# Side-chain swaps in a minibinder against a phosphotyrosine phosphatase domain

A leucine in a loop of the target lay at the heart of the site, where both interface helices of the starting 74-residue minibinder met it. The target was a phosphotyrosine protein phosphatase I domain-containing protein from Acidobacteriota. All structures and all shifts in binding were computed, and none was checked by experiment.

Target sequence: MRRKAPKKTKVLFVCIGNSCRSPMAEALARHLAADVIEASSAGTAALGMIAKLTAAALAERGVRIDGQYSKQLQAQDCAAADLIINMTGMPGKTLFDADQMKVEDWDVEDPYGSDLEVYQRIRDDIEERVGKLAKRLRQNHPAPREAE

Starting binder: MKFDEIDLDLAESFLREVEEFLKNKKAFNFKTTIKAQKKFLRRFLKALKKNSDPEAKRLYREYRRALRRIKRLQ

Computed backbone of the complex, before any changes:
């Protein structure tokens, strides 16, 4: 009856549309860092649909978006999160006034008017940032010491 | 896929999100949502204007109407 109880950080990824950057971050975090991150995403002005190029760029890495959808950011999402990753371009302290202490700003390229090459570049940028975040979180959540 | 080959399904989906916002006026941050929706409406309008598809022409008209309504909330 030993419990498998790795503490996961609830990470909320936020961009504007929840159609490219934050769905990518959510999917990549689930793929690369499920041991330390419980990932979700939302948008300040959701497009209601994940962009086809988002899915295409992730598929090149074998990363699936099954069960993900574009959705509007709500206050309860922020309250439930341990960490908010802000990719909106607005300073986190301005956007997340009440929750600003748990906000980290990522300056990720806006895909506006873009082809697959831009989406691939955004994917690679986010993948690197997710990897660094996961490394940091793993260091903050070391395995219990076997001091016996 | 190119932006000026606009994804009409995405444009329709976003229009529905704006209409829902205009109806219930719920947002995490009201001013931020209005600003962002105006930005997206303008971006999609540019692409829709270039597209001769009858559905794009319908969406262009609806987007112009939605943009006027969003502006009135400021």
């Amino acid at each position: 009856m030993r419990r498998k109880a790795p503490k996961k950080t609830k990470v909320l990824f936020v961009c504007i549309g929840n159609s490219c950057r934050s769905p990518m971050a959510e999917a990549l975090a689930r793929h690369l860092a499920a041991d330390v991150i419980e990932a979700s995403s939302a948008g300040t002005a959701a497009l209601g649909m994940i962009a086809k190029l988002t899915a295409a760029a992730l598929a090149e890495r074998g990363v699936r978006i099954d069960g993900q959808y574009s959705k509007q950011l709500q206050a309860q999402d922020c309250a439930a999160a341990d960490l908010i990753i802000n990719m909106t371009g607005m300073p986190g302290k301005t956007l997340f006034d009440a929750d600003q202490m748990k906000v980290e700003d990522w300056d990720v390229e806006d895909p506006y008017g873009s082809d697959l090459e831009v989406y691939q570049r955004i994917r690679d940028d986010i993948e690197e940032r997710v990897g660094k975040l996961a490394k940091r979180l793993r260091q903050n959540h070391p395995a219990p010491r076997e001091a016996e | 896929m190119k932006f000026d080959e606009i994804d009409l399904d995405l444009a329709e989906s976003f229009l529905r999100e704006v209409e829902e916002f205009l109806k219930n006026k719920k947002a995490f941050n009201f001013k931020t949502t209005i600003k962002a929706q105006k930005k997206f409406l303008r971006r999609f309008l540019k692409a829709l204007k270039k597209n001769s598809d009858p559905e794009a022409k319908r969406l262009y008209r609806e987007y112009r109407r939605a943009l006027r309504r969003i502006k009135r909330l400021q």

Each trial made swaps in the working design, the best binder up to that point, and was compared with it.

## 1. Glu17→Asp and Arg43→Phe

With Glu17→Asp and Arg43→Phe, predicted affinity fell sharply. In the binder's first helix, Glu17 had rested on target Ala46 and Gly48, whereas the shorter Asp hydrogen-bonded to the Gly48 backbone. In the second helix, Phe43 lay against target Tyr112 and Gly113 but could not replace arginine's salt bridge to Asp110. Either change could have been costly.

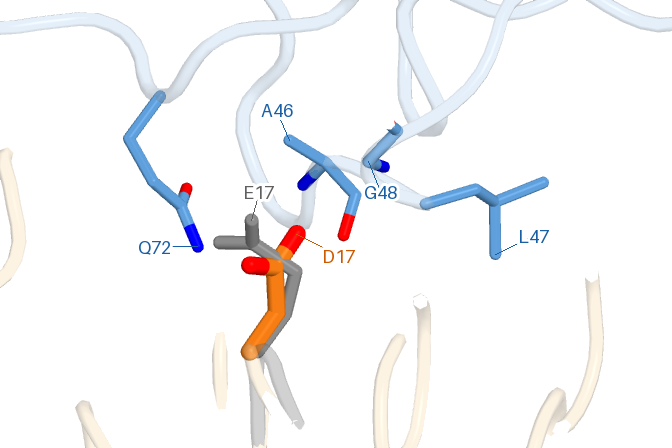
Glu17→Asp beside target Ala46 and Gly48, with the old side chain gray, the new one orange and target residues blue. Here and below, any dashes link polar atoms that lie close in one sampled model; the description keeps to bonds found in a majority of the models.

## 2. Phe14→Ile and Glu17→Tyr

After Phe14→Ile and Glu17→Tyr, the binder was predicted to hold the target far more loosely. Ile14 still touched target Leu47 but lost the backbone-to-backbone hydrogen bond with it, and Tyr17 reached Gly48 but not Ala46. Binder Ser13 also lost its bond to Gly48, suggesting a poorer fit along this loop.

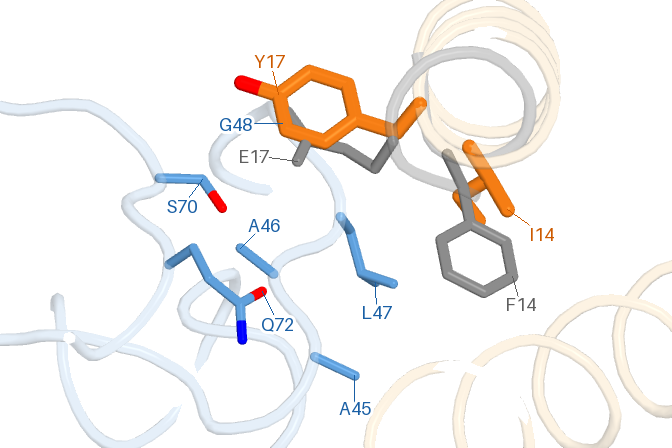
Phe14→Ile and Glu17→Tyr near target Ala46, Leu47 and Gly48.

## 3. Phe28→Leu and Phe44→Asp

Phe28→Leu with Phe44→Asp was computed to be roughly binding-neutral, and neither was kept. From a binder loop, Leu28 retained target Leu73, Ala75, Cys78 and Phe96 while giving up Gln74 and Leu95. This largely nonpolar patch apparently did not require a ring. Binder Phe44 had only grazed target Leu47, and Asp made no lasting contact.

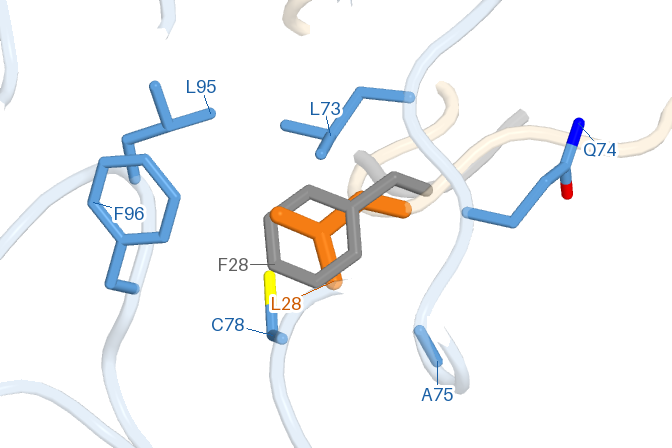
Phe28→Leu among target Leu73, Ala75, Cys78 and Phe96.

## 4. Lys39→Pro and Phe40→Trp

Given Lys39→Pro and Phe40→Trp, the binder was expected to bind much worse. No reliable pose emerged. Lys39 had made no steady contact, while Phe40 had sat against target Ile16, Gly17, Ala45 and Leu47. Proline may have disrupted the second helix, or tryptophan may have been too bulky.

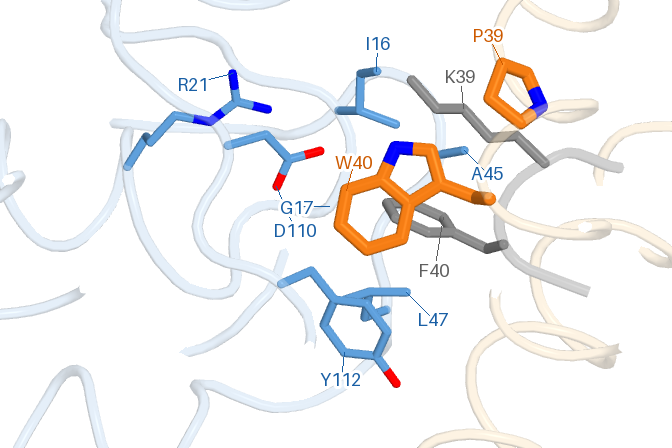
Lys39→Pro and Phe40→Trp near target Ile16, Gly17, Ala45 and Leu47.

## 5. Phe14→Tyr and Phe44→Met

Where Phe14→Tyr and Phe44→Met were made, modelled affinity dropped. Tyr14 preserved the packing and backbone bond with target Leu47 and added Ala46, while Met44 merely brushed target Tyr112. Binder Thr32 lost touch with target Thr44, but the contacts offered no clear explanation.

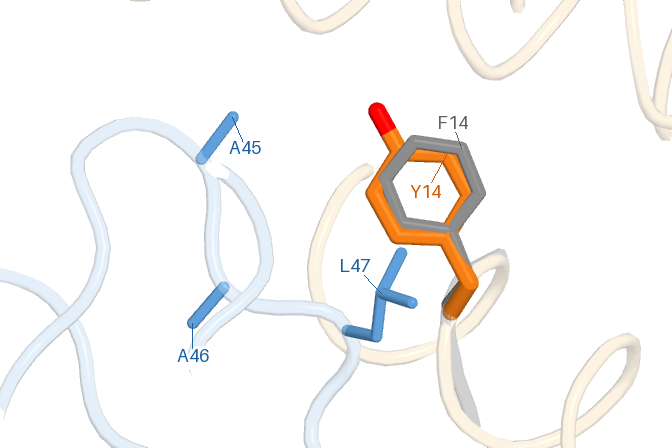
Phe14→Tyr beside target Ala46 and Leu47.

## 6. Phe14→Glu and Thr33→Ser

Following Phe14→Glu and Thr33→Ser, the predicted grip was far looser. Glu14 kept its contacts with target Leu47, and Ser33 still bonded to the backbone of target Thr44, although binder Ser13 lost its bond to Gly48. A charge beside the nonpolar Leu47 was a plausible cost, but the swaps were not tested separately.

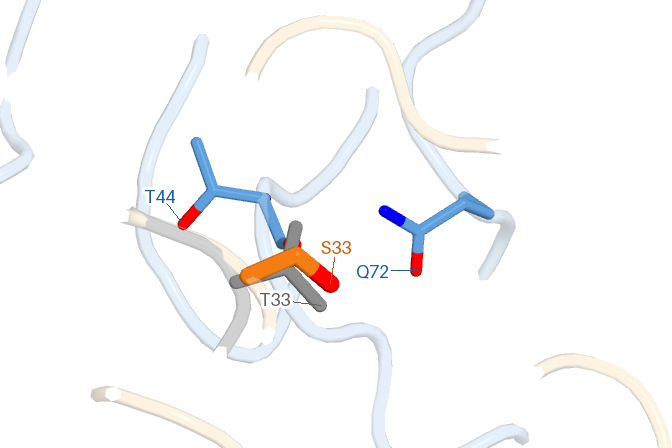
Thr33→Ser near target Thr44 and Gln72.

## 7. Asp7→Tyr and Phe14→Ile

Applied to the working design, Asp7→Tyr and Phe14→Ile strongly disfavored predicted binding. The variant could not be placed with confidence. Tyrosine removed the charge that had paired with target Lys52, and Ile14 again removed the ring beside target Leu47. Every replacement of Phe14 had accompanied a decline, which suggested that phenylalanine suited this spot.

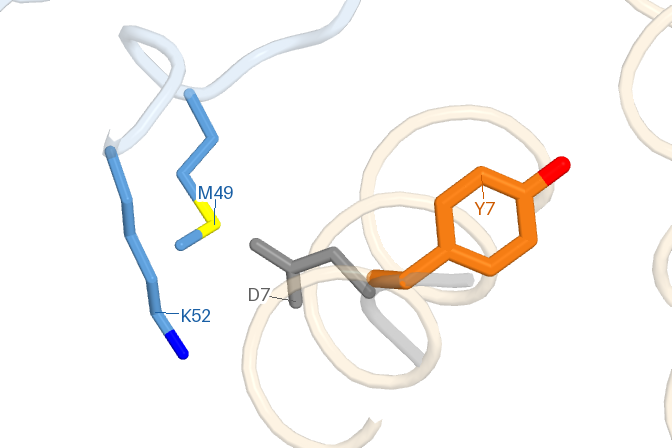
Asp7→Tyr near target Met49 and Lys52, with the variant laid onto the earlier design's pose.

## 8. Ile6→Tyr and Phe40→Tyr

With Ile6→Tyr and Phe40→Tyr, the binder was expected to bind better, and this became the working design. Neither residue at position 6 touched the target steadily. Tyr40 kept target Ile16 and Leu47 and exchanged Gly17 and Ala45 for Tyr112. Binder Asp4 gained hydrogen bonding to target Tyr119, as did binder Glu17 to target Gln72. The benefit could not be assigned to either swap.

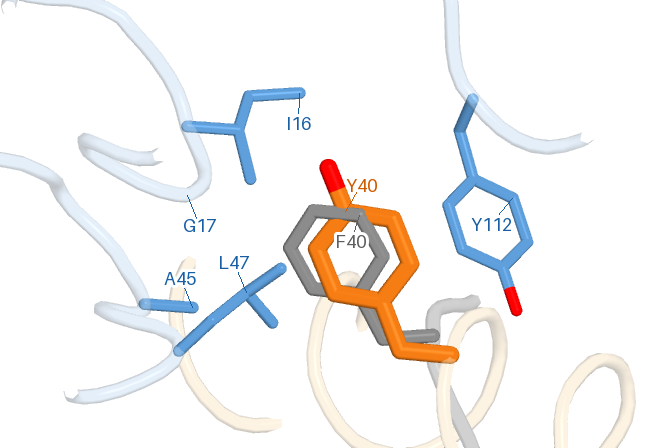
Phe40→Tyr among target Ile16, Leu47 and Tyr112.

## 9. Lys2→Pro and Phe3→Trp

Where Lys2→Pro and Phe3→Trp were made, predicted affinity was about preserved, and the pair was left behind. Lys2 had skimmed the target and Phe3 had lain on target Ser114 and Asp115, but neither replacement held a contact. Binder Asp4 moved to target Lys52, and binder Tyr6 settled onto target Met49 and Ile50, perhaps compensating.

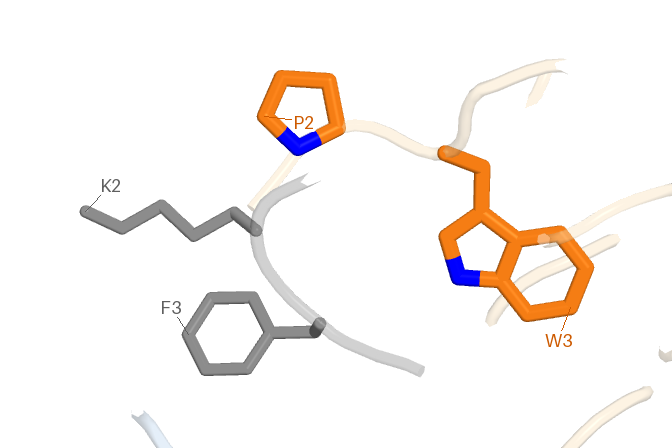
Lys2→Pro and Phe3→Trp, with the old binder laid onto the new pose and no target residue close enough to draw.

## 10. Glu17→Gln and Tyr40→Val

After Glu17→Gln and Tyr40→Val, the modelled hold was about as tight as before, so Glu17 and Tyr40 stayed. Gln17, similar in length to glutamate, remained on target Gly48 without the bond to Gln72. Val40 scarcely reached target Ile16 and Leu47. The pose shifted and binder Gln37 met target Ala45, which may have offset the missing ring.

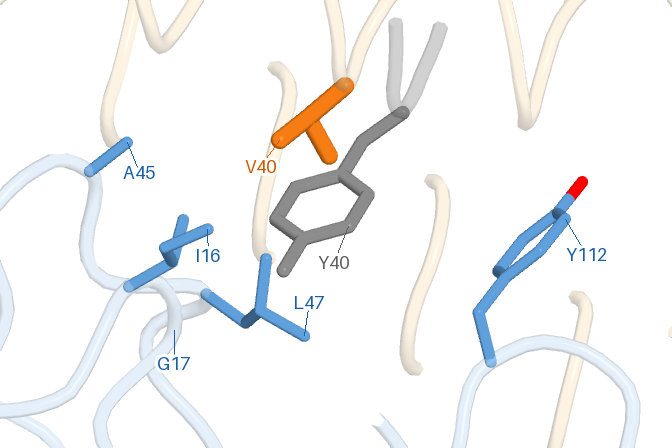
Tyr40→Val near target Ile16, Leu47 and Tyr112.

## 11. Phe3→Met and Thr33→Pro

Phe3→Met with Thr33→Pro heavily disfavored computed binding. No dependable pose was found. Phe3's contacts had seemed dispensable in trial 9, so suspicion fell on Pro33. Proline strains helices and lacks the hydroxyl that threonine and serine could offer the backbone of target Thr44.

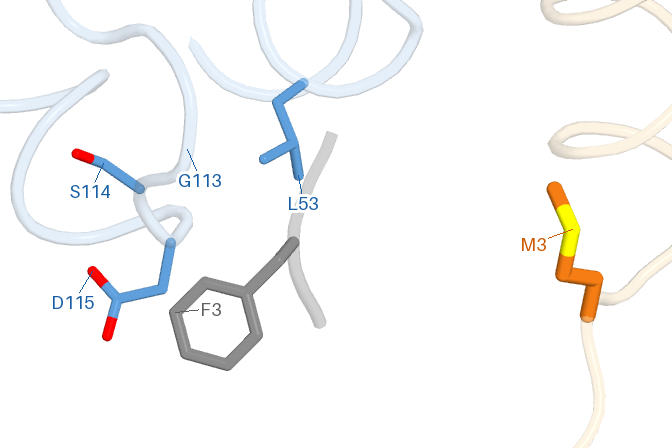
Phe3→Met near target Ser114 and Asp115, with the variant laid onto the earlier design's pose.

## 12. Glu17→Asp and Phe28→Gln

Carrying Glu17→Asp and Phe28→Gln, the binder was predicted to bind far worse. Asp17 bonded to the backbone of target Gly48 but lost Gln72. Gln28 covered much of phenylalanine's patch and added hydrogen bonds to the backbones of target Leu73 and Leu95. These may not have repaid the cost of burying a polar group, though Asp17 had also featured in a steep decline in trial 1.

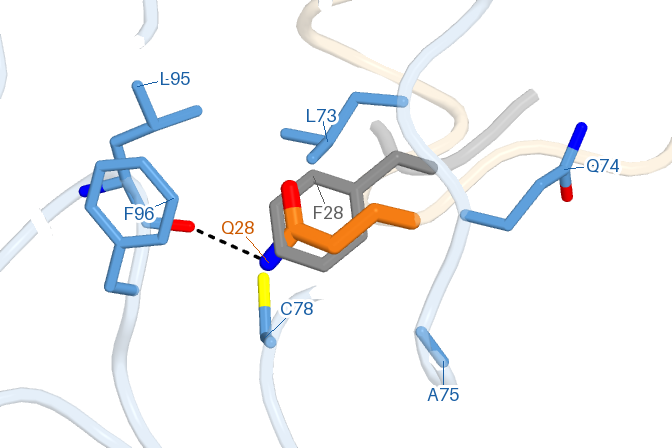
Phe28→Gln among target Leu73, Cys78, Leu95 and Phe96.

## 13. Leu10→Ile and Phe28→Val

With Leu10→Ile and Phe28→Val, predicted affinity climbed, and both swaps entered the working design. Ile10 lay on target Leu47 and Met49, as leucine had. Val28 took a smaller footprint on target Leu73, Gln74 and Cys78. Binder Tyr6 engaged target Met49 and the Ile50 backbone, and binder Asp4 replaced Asp7 as the partner of target Lys52. Similar shifts had appeared in trials 9 and 12, so they alone did not explain the gain.

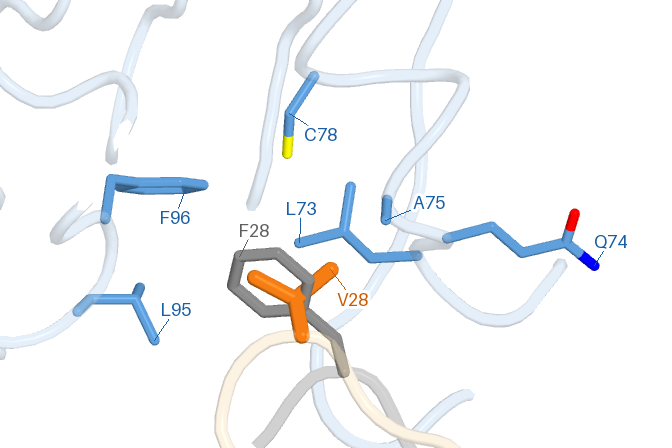
Phe28→Val beside target Leu73, Gln74 and Cys78.

## 14. Glu17→Val and Ala36→Gly

After Glu17→Val and Ala36→Gly, the binder was expected to hold on much more loosely. Glu17 had packed against target Ala46 and Gly48, which the short, branched valine hardly reached. Ala36 had lightly touched target Ile16 and Ala45, and glycine only grazed Ala45. Both replacements are poorer helix formers, a possible further cost.

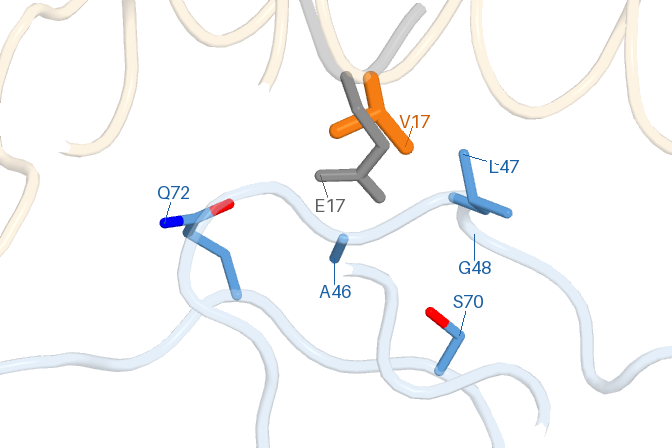
Glu17→Val near target Ala46, Leu47 and Gly48.

## 15. Tyr6→Ile and Val28→Leu

Applied together, Tyr6→Ile and Val28→Leu strongly disfavored modelled binding. Ile6 lost tyrosine's hold on the target stretch from Met49 to Lys52, and binder Asp4 lost its salt bridge. Leu28 regained the footprint seen in trial 3, while binder Asn29 lost its bond to the backbone of target Thr94. Leucine's earlier tolerance hinted at position 6 as the cause, without isolating it.

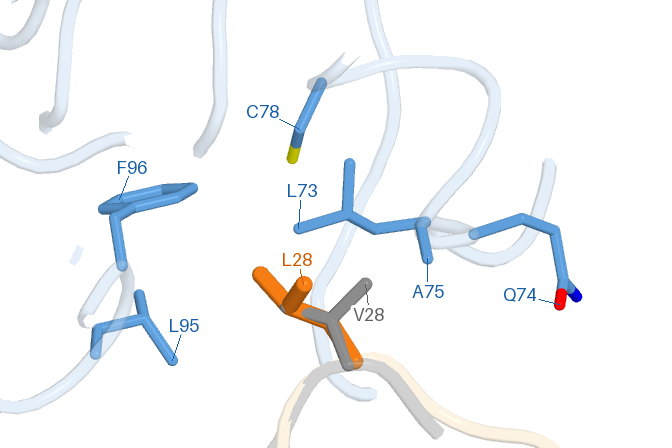
Val28→Leu among target Leu73, Ala75, Cys78 and Phe96.

## 16. Thr32→Ala and Lys35→Ser

With Thr32→Ala and Lys35→Ser, the binder was predicted to bind about equally well, and neither was adopted. Ala32 kept target Met90 but lost Leu95, and position 35 made no steady contact before or after. Binder Tyr6 lost much of its hold while binder Asp7 regained target Lys52, suggesting that this end had comparable alternative arrangements.

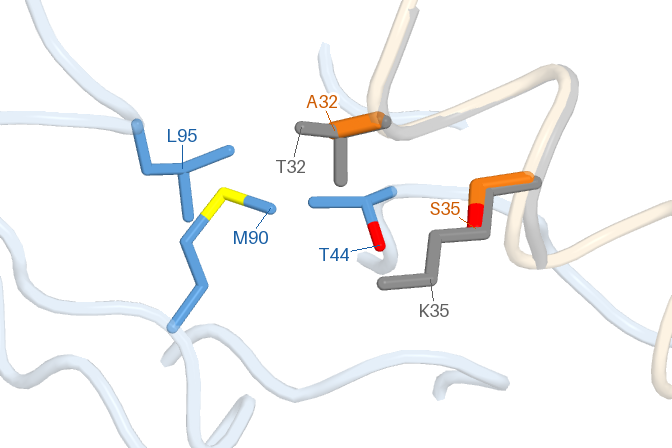
Thr32→Ala and Lys35→Ser, with target Thr44, Met90 and Leu95.

## 17. Tyr6→Ser and Ile10→Met

Where Tyr6→Ser and Ile10→Met were made, computed affinity held roughly level, and the working design stood. Ser6 retained only target Lys52. The longer Met10 kept target Leu47 and Met49 and extended to Ala51 and Tyr112, possibly making up for the lost ring.

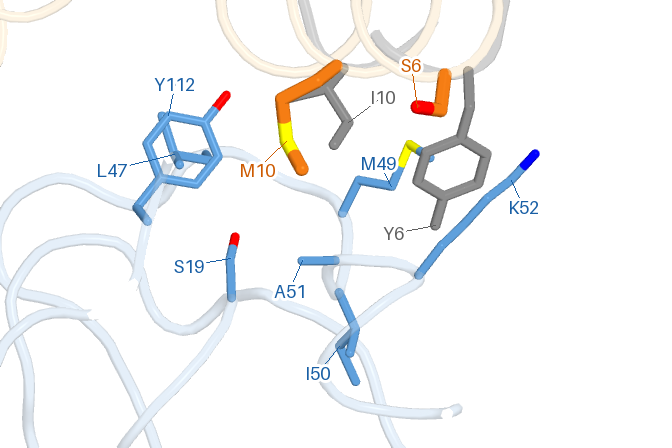
Tyr6→Ser and Ile10→Met near target Leu47, Met49, Ala51, Lys52 and Tyr112.

## 18. Val28→His and Thr32→Glu

After Val28→His and Thr32→Glu, the predicted hold was far weaker. His28 left target Leu73 and Cys78, touching only Gln74 and Ala75, and Glu32 kept target Leu95 but lost Met90. Both put polar groups against a largely nonpolar surface, which probably outweighed a restored salt bridge between binder Arg43 and target Asp110.

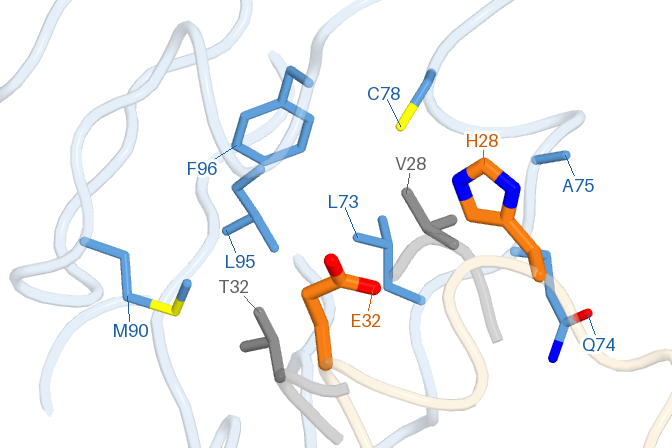
Val28→His and Thr32→Glu near target Gln74, Ala75, Met90 and Leu95.

## The final design and what the predictions favored

The best design came from trial 13 and carried Ile6→Tyr, Leu10→Ile, Phe28→Val and Phe40→Tyr. It was predicted to bind better than the start, with a confidently modelled interface.

Final binder: MKFDEYDLDIAESFLREVEEFLKNKKAVNFKTTIKAQKKYLRRFLKALKKNSDPEAKRLYREYRRALRRIKRLQ

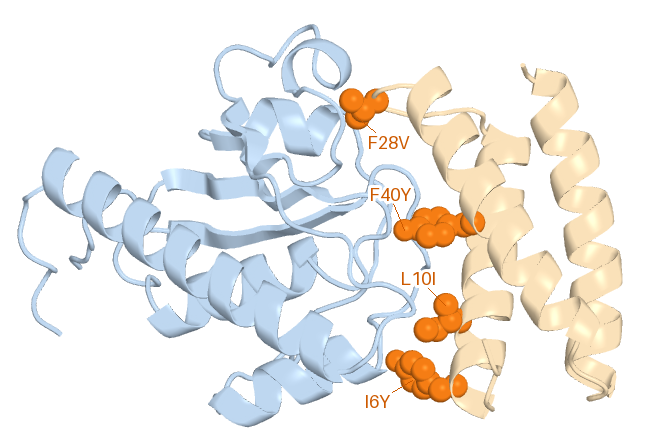
The final complex, with the target pale blue, the binder pale orange and side chains that differ from the start as orange spheres.

Because swaps came in pairs, preferences at single positions remained inferences. The predictions favored nonpolar cover for target Leu47 and Met49, supplied by binder Phe14 and an aliphatic residue or methionine at position 10, with Ser13 and Phe14 bonding to the loop's backbone. Binder position 17 suited glutamate or glutamine against target Gly48, while Asp, Val and Tyr all accompanied large losses.

Tyrosines at binder positions 6 and 40 belonged to the favored combination, although smaller residues were tolerated alongside other swaps. The patch around target Leu73 and Cys78 favored a nonpolar residue at binder position 28, with valine in the best design. Threonine or alanine served at position 32, and Thr33 supplied a bond to the target's Thr44 backbone. The predictions argued against replacing Phe14, placing polar residues at 28 or a charge at 32, and putting proline or glycine into the second helix.